Mutating a nanobody against a plasmid stabilization system protein

The target, a plasmid stabilization system protein from Aggregatibacter actinomycetemcomitans: MHKIIYSENAVQDFEHIVFDLTEYAGFSSAITIFEDIKQAIEVLAYMPLMGVAGSVEGTREIYVRGYRIVYRVSSTEIQISTIIHCKRLYPNFFSNHAFF

The starting binder, a 124-residue nanobody: QVQLVESGGGLVQAGGSLRLSCAASERTFSSIWMGWFRQAPGKEREFVAAILPKGGLKDYADSVKGRFTISRDNNKNTISLQMNSLKPEDTAVYYCAALVVEIGGGTYDLSWHWGQGTQVTVSS

Backbone model:
Amino acid sequence: MHKIIYSENAVQDFEHIVFDLTEYAGFSSAITIFEDIKQAIEVLAYMPLMGVAGSVEGTREIYVRGYRIVYRVSSTEIQISTIIHCKRLYPNFFSNHAFF
Amino acid sequence: QVQLVESGGGLVQAGGSLRLSCAASERTFSSIWMGWFRQAPGKEREFVAAILPKGGLKDYADSVKGRFTISRDNNKNTISLQMNSLKPEDTAVYYCAALVVEIGGGTYDLSWHWGQGTQVTVSS
Repeated sequence: MHKIIYSENAVQDFEHIVFDLTEYAGFSSAITIFEDIKQAIEVLAYMPLMGVAGSVEGTREIYVRGYRIVYRVSSTEIQISTIIHCKRLYPNFFSNHAFF
Repeated sequence: QVQLVESGGGLVQAGGSLRLSCAASERTFSSIWMGWFRQAPGKEREFVAAILPKGGLKDYADSVKGRFTISRDNNKNTISLQMNSLKPEDTAVYYCAALVVEIGGGTYDLSWHWGQGTQVTVSS
């Protein structure tokens, strides 16, 4: 079973996410989403390779509640690097193409 | 390891006030959330009030808005809950909680820490 560790950046990402969610949706909603993210991360301890190959070389990614969780796997650890909102998953071929 | 201890509970008549305090075993710890939960007999634990130490954002359960006020003392790393206009339905064990950032060996972890609880009883 791998040990889950968080980078300083991942903790800062959590702080920002929690603050934003609490401000817009209240504490109860924010904690529910936070706990869903935490639980999905904890599954990686048992299934380290369940994420897809990440956009950054050497990383893997899972998706939870509209968030992208970027991590690395070593022989003993799951290293959580970044937790970011997936709002840029929206297809941009209209906005990236100047044919409007 | 951070340990949280509540104080200030007791018996009070309806319409009265109490102030709860929560002290940490360590004065210097980082947390993402600090707050109060409560549990009445035979019911699930429910959210009462929270403060986010970074930025000071506060939130309250609808049932306590306008009656309860959460505050944080940054110097002592403690939180308080001022409870006014108390009702019999506020009777519960009140728990202090924090989502603590643990740092060890150059790595980070996140964990909930809970106090033992303090009884608040509001008689009609």

The site is mostly helical, taking in the target's Glu8 to Glu23 and Phe27 to Lys38, along with strand residues Ile5 and Tyr6. Numbering runs sequentially along each chain and follows no antibody scheme. Every structure and outcome here is a computed prediction, untested by experiment. All mutations are in the binder, and each variant is made from the best design so far and compared with it.

The binder's Leu57, in CDR2, rests against the target's Phe19, Thr22 and Glu23. What does L57P do to the bound state? It is predicted to destabilise it greatly. Proline still reaches Phe19 and Glu23 but loses Thr22. Its ring is compact and restricts the backbone, so it probably cannot cover this surface as leucine does.

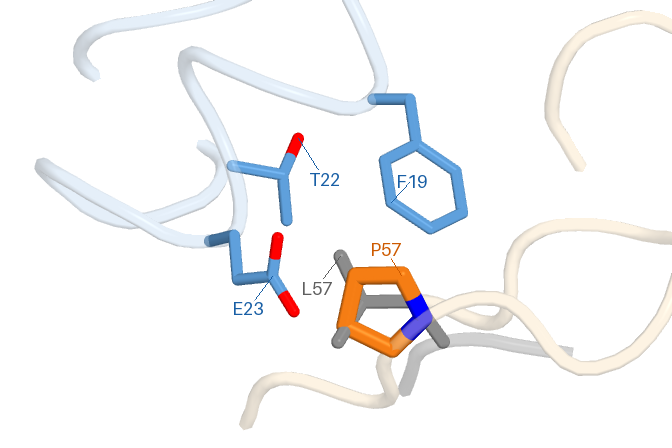
L57P beside the target's Phe19, Thr22 and Glu23, with the old side chain gray, the new one orange and target residues blue. Only one of the repeated predictions is pictured each time, with dashes for its possible hydrogen bonds; the discussion ignores those that don't recur across predictions.

In CDR1, Trp33 contacts the target's Val18, Phe27, Ala30, Ile31 and Phe34. In CDR3, Tyr108 lies along the target's Tyr6, Ser7, Glu8 and Val11, with a hydrogen bond between its backbone and that of Tyr6. Where does a variant with W33Y and Y108R stand? Far behind the starting design in predicted binding. No reliable bound arrangement emerges, so its contacts are unknown. Two broad contact patches change at once, and neither mutation can be singled out.

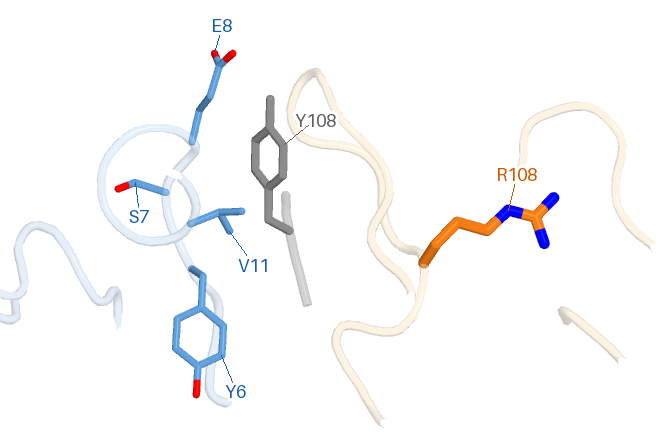
Y108R, with the variant laid onto the earlier design's pose, near the target's Tyr6, Ser7, Glu8 and Val11.

W33L and Y108W alter the same two aromatics, one facing the target's helices and the other its Tyr6 to Val11 stretch. Does this variant bind more tightly or more loosely? Much more loosely, by prediction. Leu33 keeps only the target's Phe27, while Trp108 touches Tyr6, Glu8 and Val11 without the backbone hydrogen bond. Either loss could account for the drop.

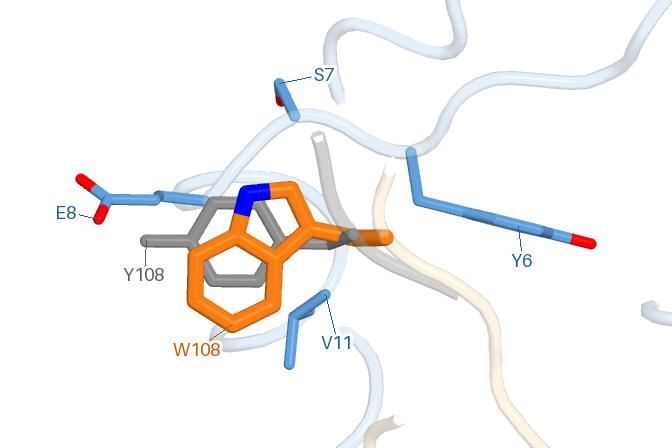
Y108W beside the target's Tyr6, Ser7, Glu8 and Val11.

Y108T acts alone on the tyrosine that spans the target's Tyr6, Ser7, Glu8 and Val11. Is binding lower or higher afterwards? It is predicted to be lower. Threonine contacts only Tyr6, and the backbone hydrogen bond is gone. A short side chain probably cannot reach across to the start of the helix.

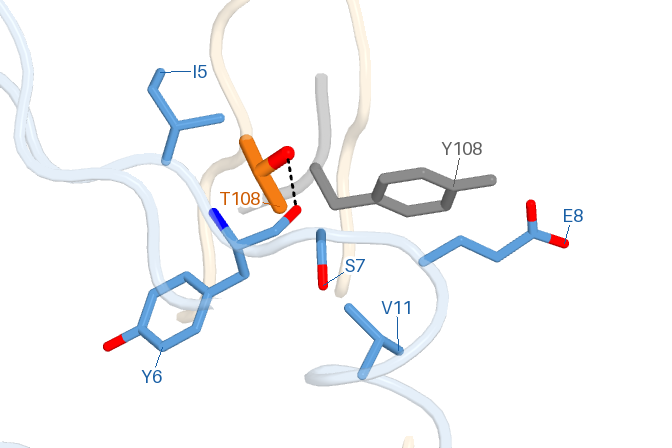
Y108T with the target's Ile5, Tyr6, Ser7, Glu8 and Val11.

Y108K puts a long, positively charged side chain in place of that ring, whose neighbours include the target's acidic Glu8. How does the variant compare? It is expected to bind worse. Lysine only grazes the target's Ile4, Ile5, Tyr6, Glu8 and Val11, and forms no salt bridge. A flexible chain seems a poor substitute for a flat surface here.

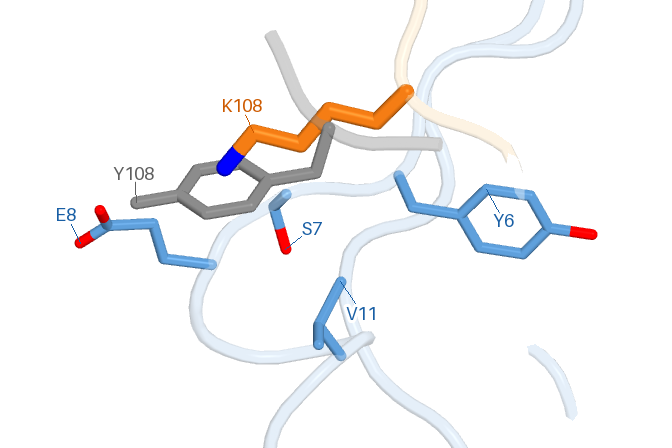
Y108K near the target's Tyr6, Ser7, Glu8 and Val11.

Ala50 in CDR2 touches the target's Phe27, and Leu99 in CDR3 touches its Phe34. How do A50G and L99P together affect the bound state? The prediction is a severe destabilisation, with no dependable placement of the binder. Glycine removes a methyl group and loosens the backbone, while proline constrains it. Lost packing or distorted loops could be responsible, and the two effects cannot be separated.

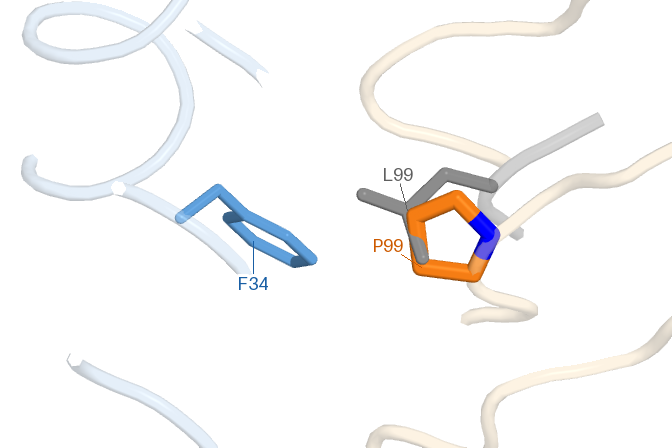
L99P next to the target's Phe34.

The side chain of CDR3's Leu110 meets the target's Phe14 and Phe34, and its backbone hydrogen bonds to Lys38. Where does L110Q leave the binder? Far behind in predicted binding, and without a trustworthy pose. Glutamine is similar in size but polar, and its amide probably finds no hydrogen bond partner against two phenyl rings.

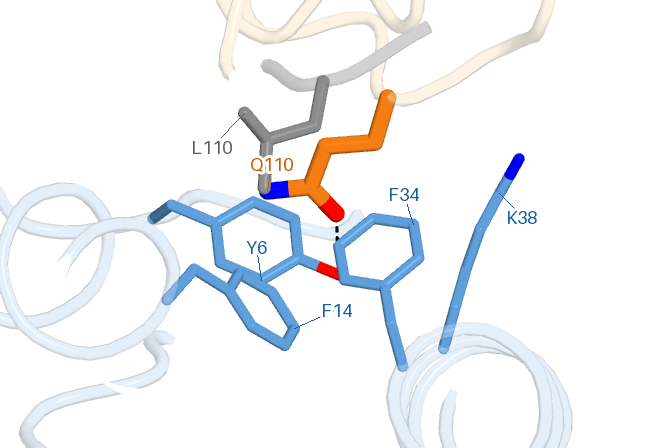
L110Q among the target's Tyr6, Phe14, Phe34 and Lys38.

Y108L offers a branched hydrocarbon where tyrosine covers the target's Tyr6, Ser7, Glu8 and Val11. Is the hold tighter or looser? It is predicted to be much looser. Leucine retains Glu8 and Val11 but loses Ser7 and Tyr6, including the backbone hydrogen bond. Hydrophobicity alone appears insufficient, although the contacts do not explain why leucine fares worse than threonine or lysine.

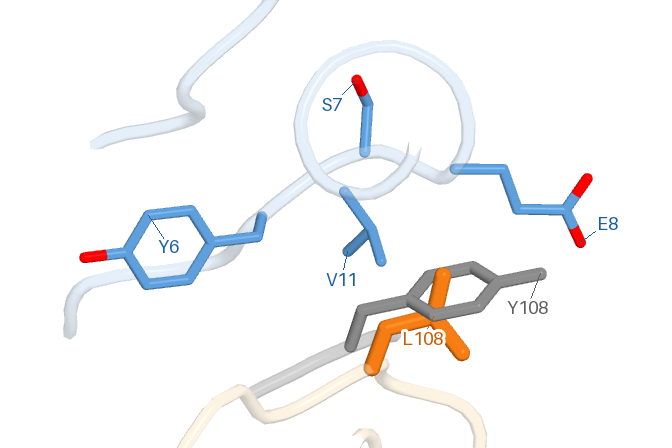
Y108L beside the target's Tyr6, Ser7, Glu8 and Val11.

Leu52 in CDR2 sits against the target's Val18, Phe19 and Thr22. L52V shortens it, while Y108H puts a smaller ring at the tyrosine's place beside the target's Tyr6 to Val11. Does binding fall or rise? Predicted binding falls. Val52 no longer reaches Val18. His108 hydrogen bonds to the backbone of Tyr6 and touches Tyr6, Glu8 and Val11, but misses Ser7. Both smaller residues give up some contact, so either may contribute.

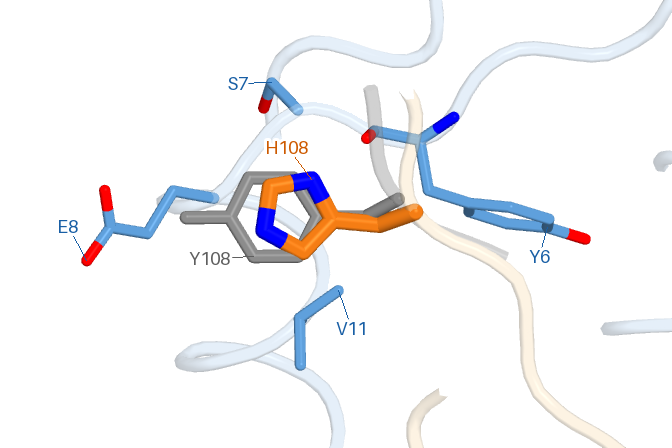
Y108H with the target's Tyr6, Ser7, Glu8 and Val11.

Next to Tyr108 and its four target neighbours, the binder's Asp109 just brushes the target's Tyr6. How does the binder compare after Y108S and D109T? It binds far worse in the prediction. Ser108 contacts only Tyr6, hydrogen bonding to its backbone, and Thr109 makes no lasting contact. Losing the ring is a plausible cause, though the aspartate may also help shape the loop.

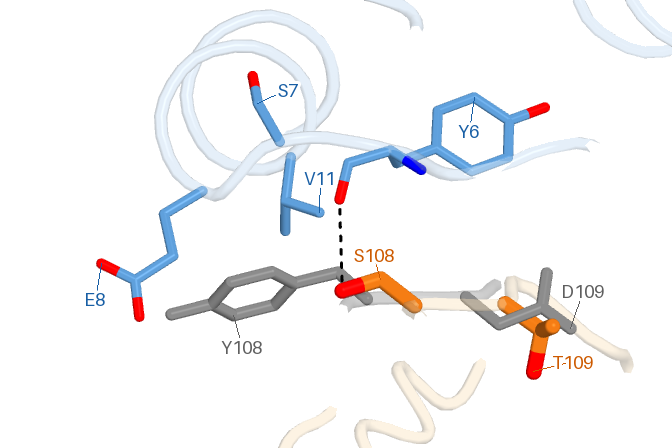
Y108S and D109T near the target's Tyr6, Ser7, Glu8 and Val11.

W33F changes only the tryptophan that meets the target's Val18, Phe27, Ala30, Ile31 and Phe34. What happens to the bound state? It is predicted to be stabilised, and W33F is carried forward into the new best design so far. Phe33 itself touches just Phe27 and Ile31. Elsewhere, the binder's Leu52 gains the target's Phe27, its Lys54 gains Glu15, and its framework Phe37 loses Phe27. A smaller, wholly nonpolar ring may let CDR2 settle more favorably against the helix, even though the ring has fewer neighbours of its own.

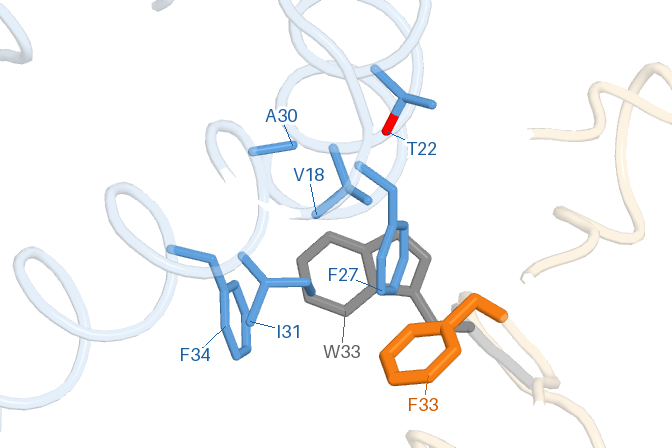
W33F among the target's Val18, Thr22, Phe27, Ala30, Ile31 and Phe34.

L57K brings a positive charge to the leucine position that touches the target's Phe19, Thr22 and Glu23. Where does this variant stand against the W33F design? Well behind it, with a large predicted loss. Lysine touches the same three residues without a salt bridge to Glu23, and the binder's Leu52 loses Val18. That small shift hardly explains so large a drop, but a charged, flexible chain may cover Phe19 less well than leucine.

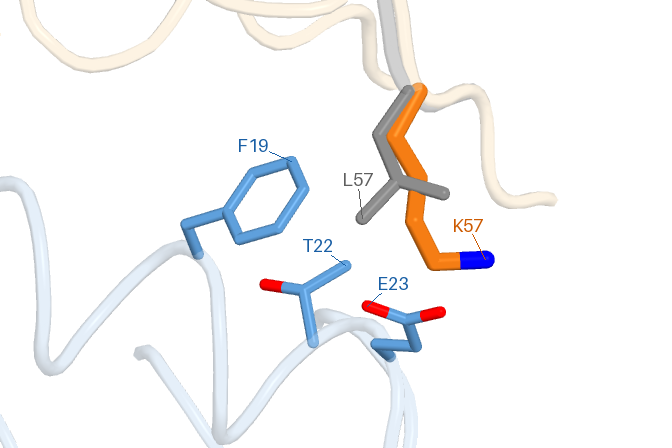
L57K beside the target's Phe19, Thr22 and Glu23.

L57R replaces the same leucine over the target's Phe19, Thr22 and Glu23. It comes with W112L in CDR3, where tryptophan contacts the target's Ile31 and hydrogen bonds to Glu35. Does the pair tighten or loosen binding? It is predicted to loosen it greatly. Arg57 forms a salt bridge with Glu23 but leaves Phe19 and Thr22, and Leu112 only skims Glu35. The binder's Leu52 again loses Val18, while its Phe37 regains Phe27. The salt bridge apparently cannot repay the lost contacts, though the cost cannot be divided between the mutations.

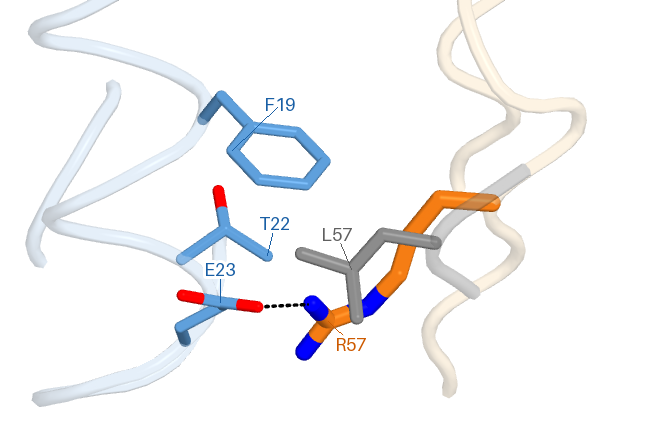
L57R near the target's Phe19, Thr22 and Glu23.

The binder's Phe33 leans on the target's Phe27 and Ile31. Is binding lower or higher after F33Q? It is computed to be far lower, and no convincing complex is found. As at position 110, a polar amide is probably ill suited to hydrophobic surroundings.

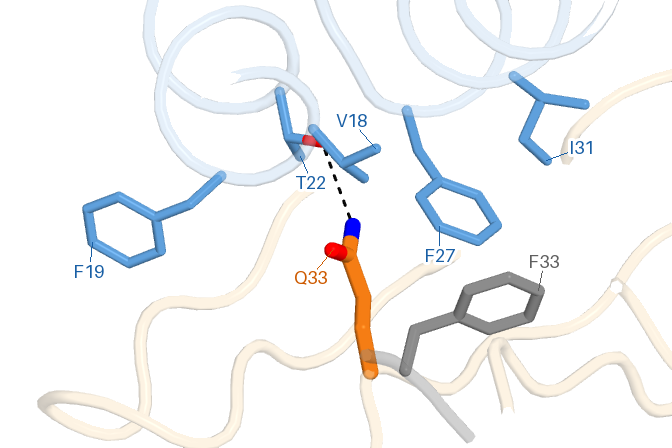
F33Q with the target's Val18, Phe19, Thr22, Phe27 and Ile31.

Leu110 contacts the target's Phe14 and Phe34 and bonds through its backbone to Lys38, while Trp112 meets the target's Ile31 and Glu35. How does a variant with L110I and W112L compare? It is predicted to bind better, and both mutations join W33F in the best design so far. Ile110 keeps all of leucine's contacts and adds Tyr6 and Val11, whereas Leu112 has only a faint contact with Glu35. Isoleucine's branching may fill this hydrophobic recess more fully, but neither mutation is tested alone, so the gain belongs to the pair.

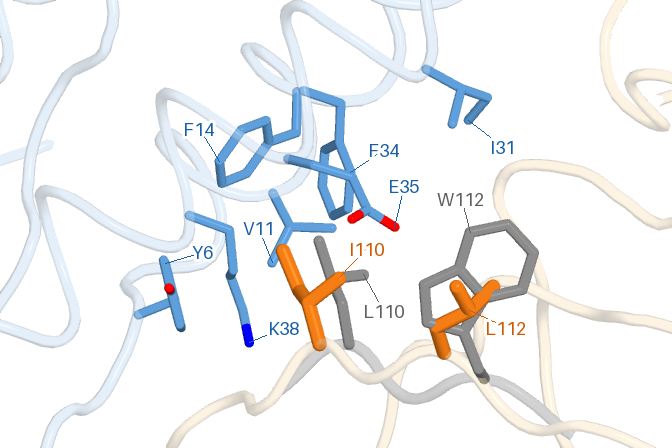
L110I and W112L with the target's Tyr6, Val11, Phe14, Ile31, Phe34, Glu35 and Lys38.

The binder's Leu52 now touches the target's Val18, Phe19 and Phe27. What is the effect of L52I on the bound state? Its predicted stability is essentially unaltered, and leucine stays. Ile52 keeps Val18 and Phe19 and trades Phe27 for Thr22, while the binder's Ile110 adds packing against Lys38. The two isomers seem to cover this patch about equally well.

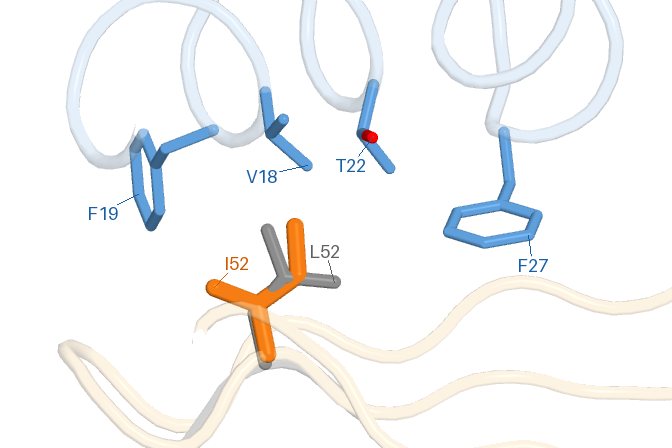
L52I beside the target's Val18, Phe19, Thr22 and Phe27.

Gly104 in CDR3 has no consistent contact with the target, while Tyr108 still lies along its Tyr6, Ser7, Glu8 and Val11. Where do G104D and Y108W put the binder? Behind the best design so far in predicted binding. Asp104 also stays clear of the target. Trp108 retains all of tyrosine's contacts, including the backbone hydrogen bond, but the binder's Ile110 loses Tyr6. A bulkier ring or a less flexible loop might be responsible.

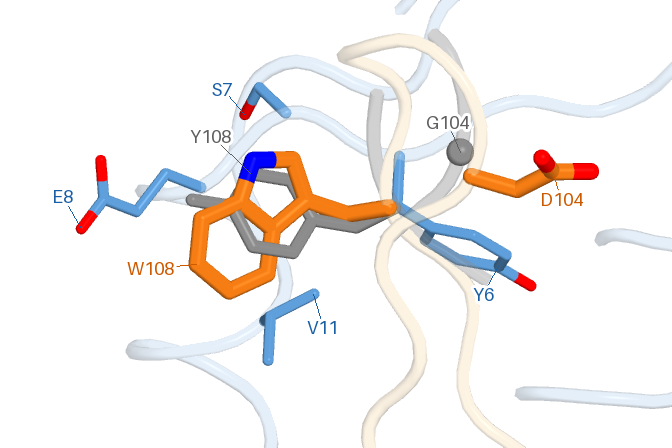
Y108W and G104D, shown with the target's Tyr6, Ser7, Glu8 and Val11.

Thr107 in CDR3 touches the target's Ile5, next to Tyr108 and its backbone bond to the target's Tyr6. With T107E and Y108W, is binding tighter or looser? Looser, according to the prediction. Glu107 keeps Ile5 and forms a salt bridge with the target's Lys3, but also approaches the like charge of its Glu77. Trp108 keeps the four neighbours without the backbone bond. The binder's Ile110 loses Tyr6, and its Leu52 gains Thr22. Repulsion may offset the salt bridge, but the tryptophan could equally explain the decline.

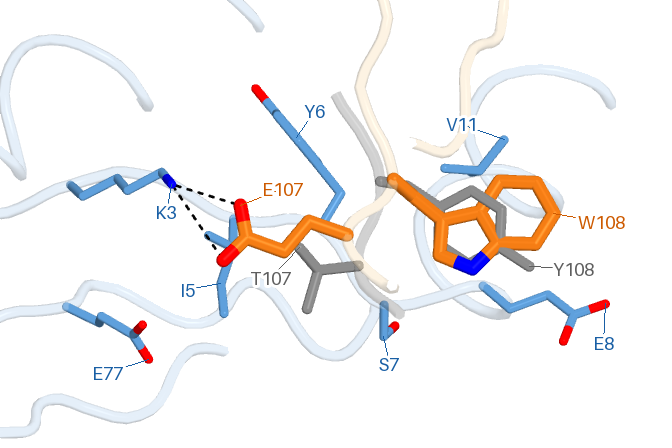
Y108W and T107E with the target's Lys3, Ile5, Tyr6, Ser7, Glu8, Val11 and Glu77.

Y108W by itself enlarges the ring lying over the target's Tyr6, Ser7, Glu8 and Val11. Does binding go down or up? It is predicted to go down. Tryptophan preserves those contacts and the backbone hydrogen bond, and the binder's Ile32 even gains the target's Phe14, so the contacts do not explain the result. It does suggest that Y108W could account for the two preceding declines without G104D or T107E being harmful.

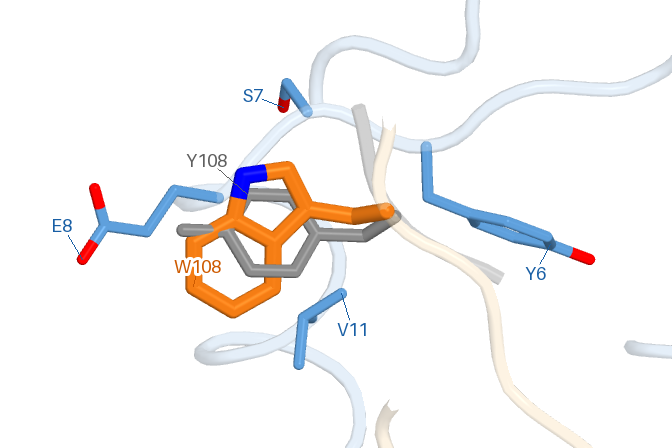
Y108W against the target's Tyr6, Ser7, Glu8 and Val11.

The best design overall carries W33F, L110I and W112L. It is predicted to bind better than the starting nanobody, with moderate confidence in the modelled interface.

Its sequence is: QVQLVESGGGLVQAGGSLRLSCAASERTFSSIFMGWFRQAPGKEREFVAAILPKGGLKDYADSVKGRFTISRDNNKNTISLQMNSLKPEDTAVYYCAALVVEIGGGTYDISLHWGQGTQVTVSS

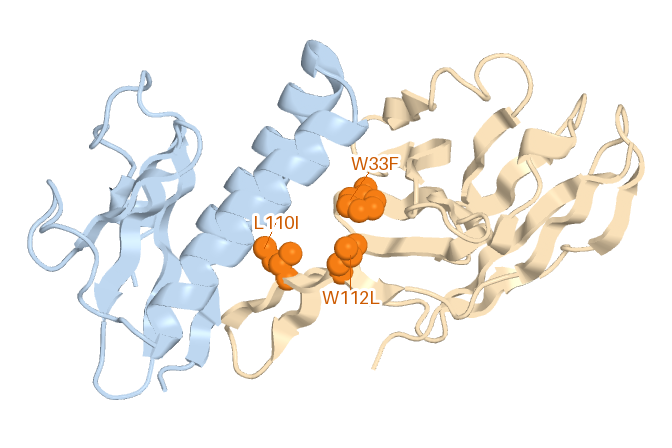
The whole final complex, with the target pale blue, the binder pale orange and the side chains that differ from the start as orange spheres.

Against this target, the predictions favor well-fitted nonpolar side chains over the helices. Binder position 33 does best with phenylalanine against the target's Phe27 and Ile31, and position 110 with leucine or isoleucine against Phe14 and Phe34. Isoleucine, paired with Leu112, also reaches the target's Tyr6 and Val11. In CDR2, the predictions favor leucine at 57 and either leucine or isoleucine at 52, both positions covering the target's Phe19. At 108 they favor tyrosine, which pairs its backbone with the target's Tyr6 and extends to Val11. Every variant that replaces it falls behind.

The predictions argue against glutamine at 33 or 110, proline or lysine at 57, and combining glycine at 50 with proline at 99. Both variants whose mutated residue forms a new salt bridge also fall behind, though each carries a second mutation. Overall, the modelled gains come from modest changes of shape among hydrophobic residues, with Tyr108 left in place.